The starting design is a nanobody modelled against a tetracycline repressor-like C-terminal domain-containing protein from Kribbella.

Target: MTPDHPTDQNAVRNLDSPRQLADWAQTLVAHHKRQLASPAPSPRPAGIDDSSSASLHRTWDDLSAGFVSLQHKNLLVDGADPAVLATAFMAALQGGYLLSAIARHTGPLEIAVEMALRQVARSLTDEPPRPHDRSHR

Starting design: QVQLVETGGGLVQAGGSLRLSCATSGFTFDRYDSGWYRQAPGKERELVASISFAGSINYADSVKGRFTISRDNAKNTISLEMNSLKPDDTAVYYCNIKDILDERHQNWGQGTQVTVSS

Numbering is sequential along each chain, not by an antibody scheme. All structures and binding effects here are model predictions, and experiments might disagree.

The nanobody sits on a mostly helical surface. In CDR1, the D30 backbone hydrogen-bonds to target Q26, while R31 and D33 form salt bridges with target D23 and R118. In CDR2, S52 and the A54 backbone hydrogen-bond to target E114, and F53 rests on target Q26, V113, E114 and L117. In CDR3, D99 pairs with target R19, I100 and L101 flank target L117, and R104 touches target D126.

Problem: Is complex formation favoured or disfavoured by F to N at position 53 and D to R at 102?

Solution: Strongly disfavoured, in the prediction, and the mutant has no reliable pose. Small, polar asparagine probably cannot replace a ring covering target V113 and L117. Binder D102 has no steady contact to lose, but the added arginine may also contribute.

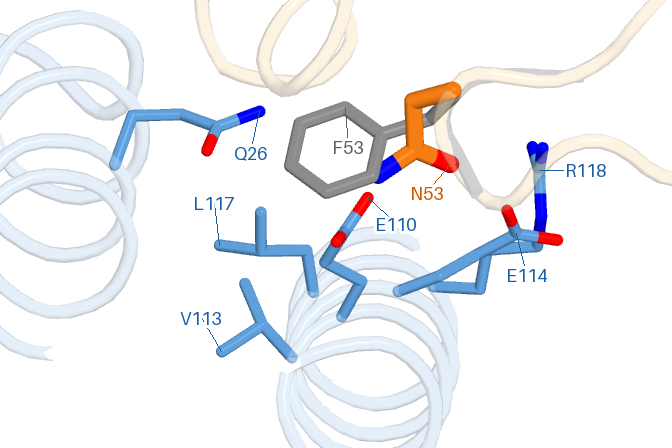
F to N at 53, overlaid on the parent pose near target V113 and L117, with the old side chain gray, the new one orange and target residues blue. The close-ups each come from a single predicted structure, whose polar contacts are dashed; some don't hold up in repeat predictions, and the text doesn't count them.

Problem: Up, down or flat: how does binding respond to R to K at position 31, Y to F at 32, S to D at 52 and D to G at 102?

Solution: Predicted binding is far down, with no dependable placement. Aspartate at 52 puts a negative charge where serine hydrogen-bonds to acidic target E114, so repulsion is plausible, though these changes cannot be separated.

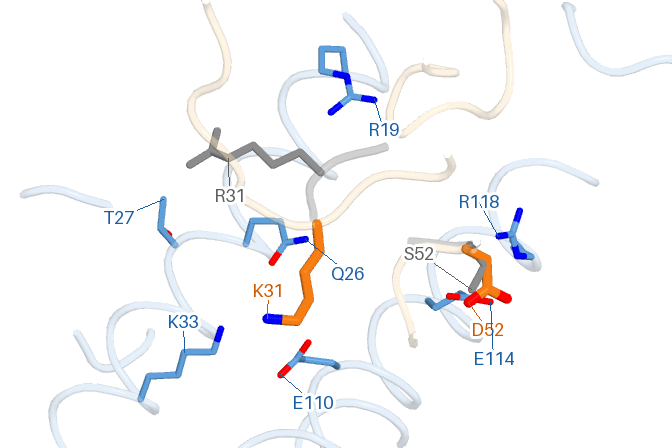
R to K at 31 and S to D at 52, overlaid on the parent pose near target Q26 and E114.

Problem: Do R to T at position 31, I to W at 100, D to Y at 102 and R to E at 104 impair binding?

Solution: Yes, predicted binding is badly impaired, and the pose is uncertain. Tryptophan may be too bulky for isoleucine's place against target E114, L117 and R118. The mutant also gives up the bridge to target D23 and puts an acid where arginine meets target D126.

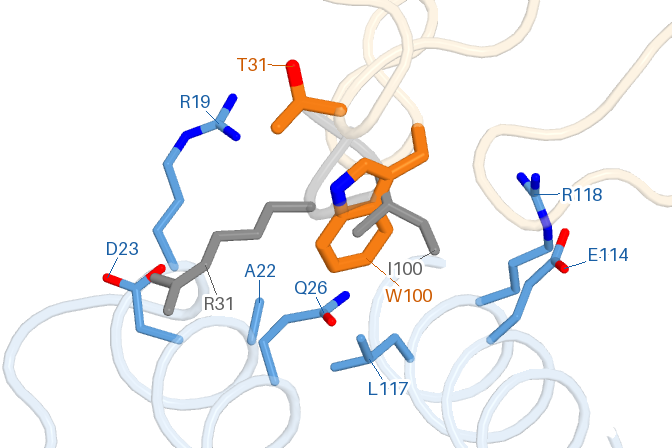
I to W at 100 and R to T at 31, with target D23, L117 and R118.

Problem: Do R to L at position 31 and D to I at 99 make a better binder?

Solution: No, a worse one is predicted, without a trustworthy pose. Hydrocarbon side chains cannot maintain the salt bridges to target D23 and R19, though either loss might matter more than the other.

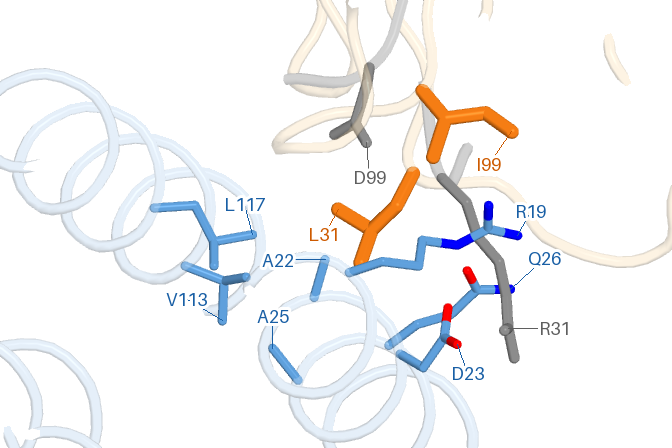
R to L at 31 and D to I at 99, with target R19 and D23.

Problem: Is the complex favoured or disfavoured by Y to K at position 32, F to M at 53, D to E at 99 and R to Y at 104?

Solution: It is computed to be heavily disfavoured, and its geometry is unresolved. Lysine brings a positive charge where tyrosine grazes target R19, while longer glutamate may misalign the bridge to that arginine. Flexible methionine may also cover target V113 and L117 less well than a ring.

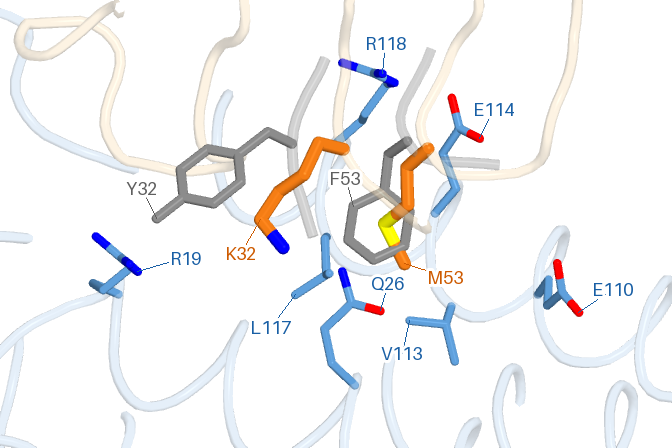
F to M at 53 and Y to K at 32, with target R19, V113 and L117.

Problem: Does binding go up, down or stay flat with R to K at position 31, Y to M at 32, F to A at 53 and R to Y at 104?

Solution: Down, by prediction, with no convincing pose. Alanine removes the ring lying on target V113 and L117, and tyrosine removes the positive charge beside target D126. Either could hurt. The starting design remains the best design so far.

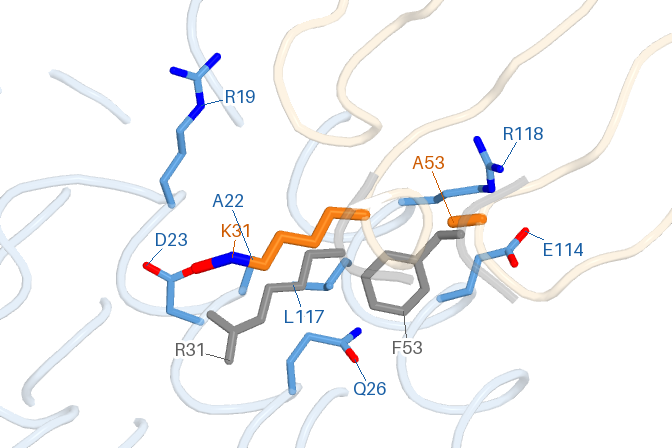
R to K at 31 and F to A at 53, with target D23, Q26 and L117.

Problem: Do F to S at position 29, S to T at 52, F to Y at 53 and E to Q at 103 impair binding?

Solution: No, they improve predicted binding, and this becomes the best design so far. Threonine preserves the hydrogen bond to target E114. Tyrosine still lies on target L117 and adds a hydrogen bond to target Q26, while the binder's D30 backbone loses its own in a shifted pose. Neutral Q103 now touches target A121, and position 29 has no steady contact before or after. All four changes carry forward, with credit undivided.

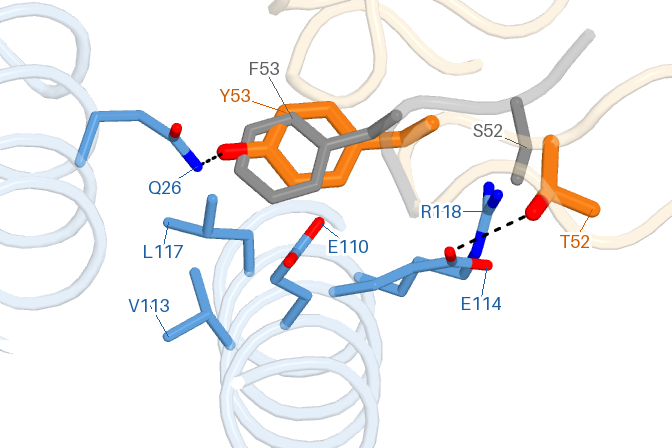
F to Y at 53 and S to T at 52, with target Q26, E114 and L117.

Problem: Is the binder better with T to R at position 52 and A to K at 54?

Solution: No, it is predicted to be far worse and cannot be placed reliably. Positive charges might seem suited to target E110 and E114, but both original residues are small and already hydrogen-bond to target E114. Long side chains probably crowd this close fit.

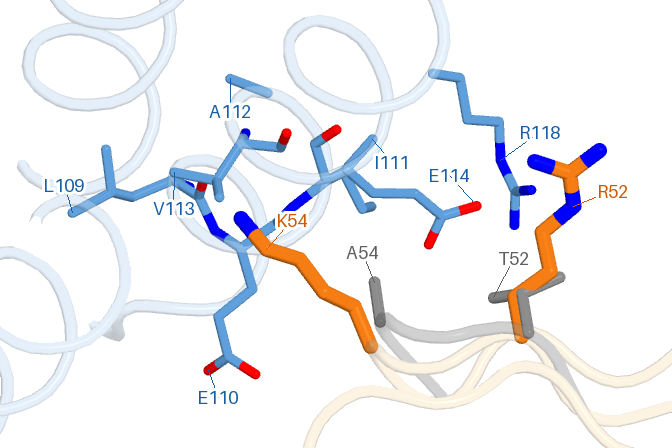
A to K at 54 and T to R at 52, overlaid on the parent pose near target E110, I111 and E114.

Problem: Is complex formation favoured or disfavoured by I to T at position 57?

Solution: Disfavoured, according to the model. Neither side chain at this CDR2 position steadily touches the target, so contacts do not explain the result.

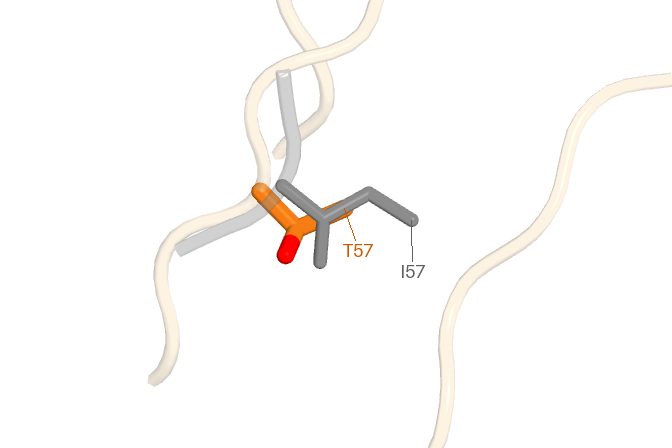
I to T at 57, with no target residue close enough to draw.

Problem: Up, down or flat: what happens to binding with Y to F at position 53 and Q to E at 103?

Solution: Predicted binding goes down with these two reversions. Phenylalanine regains target V113 but lacks the hydroxyl to bond with target Q26. Glutamate leaves target A121 and only brushes target R118. Binder L101 also loses target L124, although R104 gains a hydrogen bond to the backbone of target E127. At least one of Y53 and Q103 therefore seems useful here.

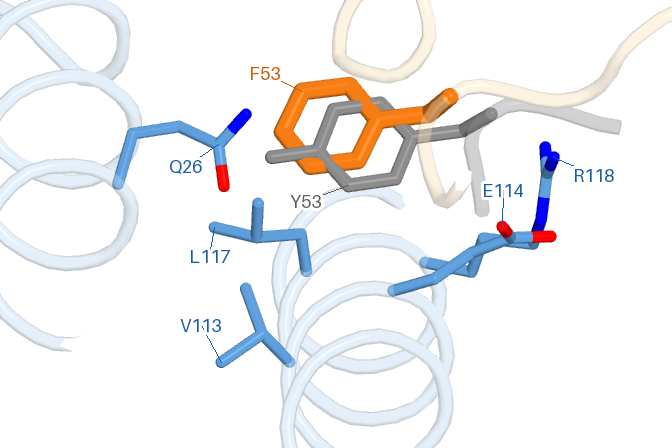
Y to F at 53, with target Q26, V113 and L117.

Problem: Do L to W at position 101 and R to Y at 104 impair binding?

Solution: Yes, severely in the prediction, leaving the pose in doubt. Leucine fits among target P18, R19, L117 and L124, where tryptophan may lack room. Tyrosine also forfeits the salt bridge that R104 makes with target D126 in the best design so far.

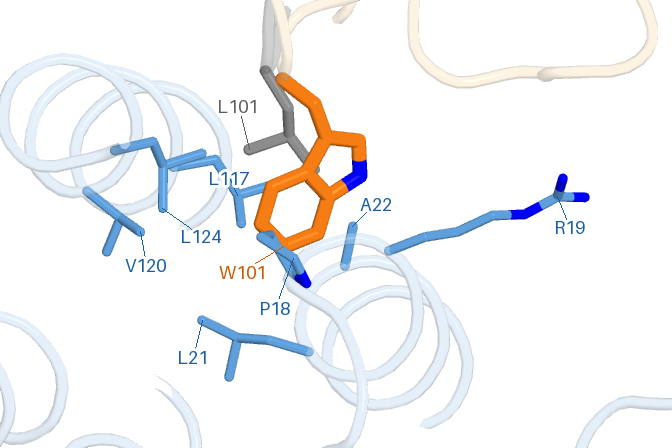
L to W at 101, overlaid on the parent pose near target P18, L117 and L124.

Problem: Does R to I at position 31 make this a better binder?

Solution: Yes, it is predicted to, giving a new best design so far. R31 no longer holds a steady contact in the parent, whereas isoleucine settles against target Q26 and L117, probably burying nonpolar surface. The earlier leucine here came with the loss of D99, in a design where R31 still had its bridge.

The pose shifts too. Binder Y53 moves from target L117 toward target E110 and gains a backbone hydrogen bond to target E114. Binder L101 reaches target A121, while R104 stops packing against target D126.

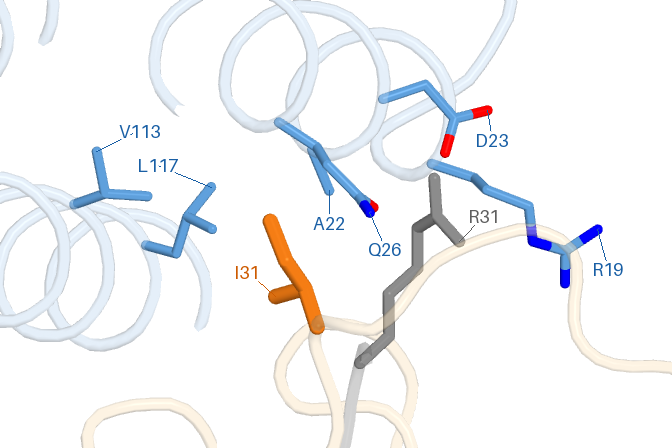
R to I at 31, with target D23, Q26 and L117.

Problem: Is the complex favoured or disfavoured by I to T at position 57 and H to E at 105?

Solution: Favoured, as computed, and both changes enter the best design so far. Neither position has steady target contact before or after, though binder S29 gains a hydrogen bond to target R19. Any effect is presumably indirect. T57 alone did worse earlier, but that design lacked I31, so E105 cannot simply take the credit.

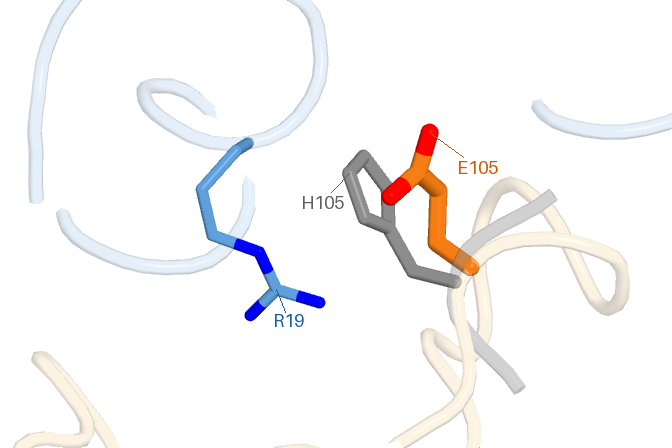
H to E at 105, with target R19.

Problem: Is binding up, down or flat after Y to F at position 53, A to S at 54, K to R at 98 and R to K at 104?

Solution: Far down, the model predicts. Phenylalanine keeps tyrosine's contacts, serine adds a hydrogen bond to target E114, and position 98 still makes no steady contact. However, lysine loses arginine's packing and backbone hydrogen bond at target D126, and the binder's I31 backbone loses its bond to target R19. These losses may outweigh the gain.

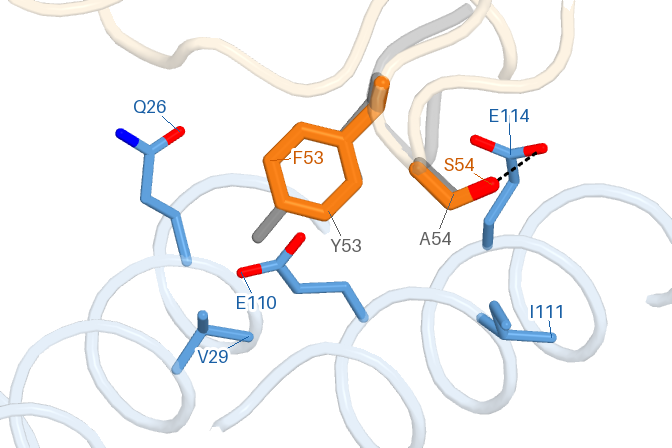
A to S at 54 and Y to F at 53, with target E110, I111 and E114.

Problem: Do T to D at position 28, I to K at 31, Y to F at 32 and R to E at 104 impair binding?

Solution: Yes, predicted binding is greatly impaired. Aspartate loses threonine's hydrogen bond to target D23. Lysine bridges to that residue but abandons isoleucine's contacts with target R19, Q26 and L117. Position 32 stays out of steady contact, and E104 puts a like charge beside target D126. Binder S29 loses its contacts and Y53 rearranges. One new salt bridge apparently cannot compensate.

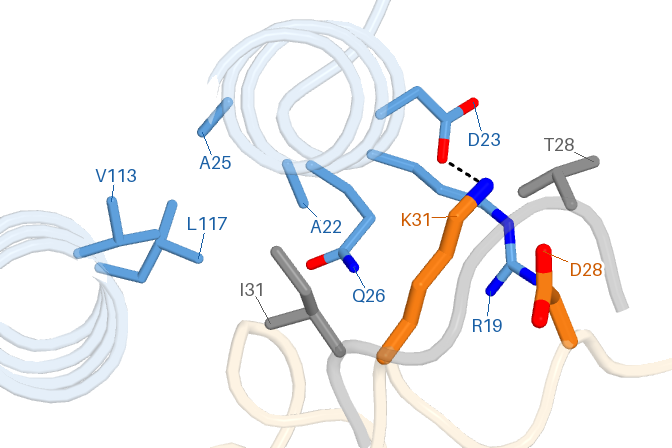
I to K at 31 and T to D at 28, with target D23, Q26 and L117.

The overall best design carries S29, I31, T52, Y53, T57, Q103 and E105. Its predicted binding is far better than the starting design's, and its modelled interface is confident.

Final design: QVQLVETGGGLVQAGGSLRLSCATSGFTSDIYDSGWYRQAPGKERELVASITYAGSTNYADSVKGRFTISRDNAKNTISLEMNSLKPDDTAVYYCNIKDILDQREQNWGQGTQVTVSS

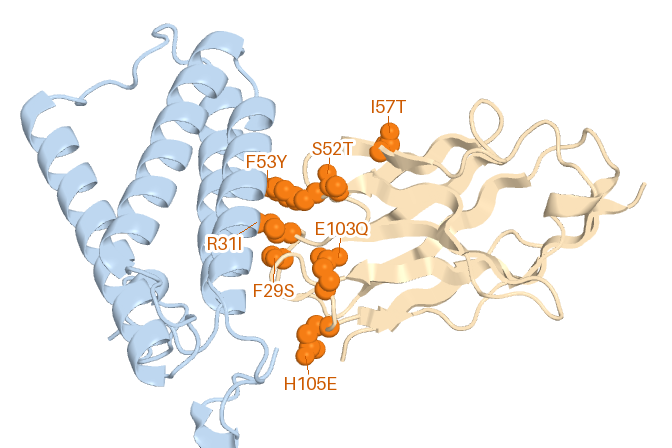
The final complex, with the target pale blue, the binder pale orange and side chains that differ from the start as orange spheres.

Against this target, the predictions favour aliphatic side chains at binder positions 31, 100 and 101, covering the surface around target L117. They favour small residues at 52 and 54 beside target E114, with an aromatic ring, preferably tyrosine, at 53. Around these, the binder's polar T28, S29 and D30 hydrogen-bond to target D23, R19 and Q26, its acidic D33 and D99 pair with target R118 and R19, and its R104 holds target D126.

The predictions disfavour charged residues at 52 and 54, loss of the ring at 53, tryptophan at 100 or 101, and replacing D99 or R104. Those warnings come from combined changes, so they are less certain than the isolated gain from isoleucine at 31.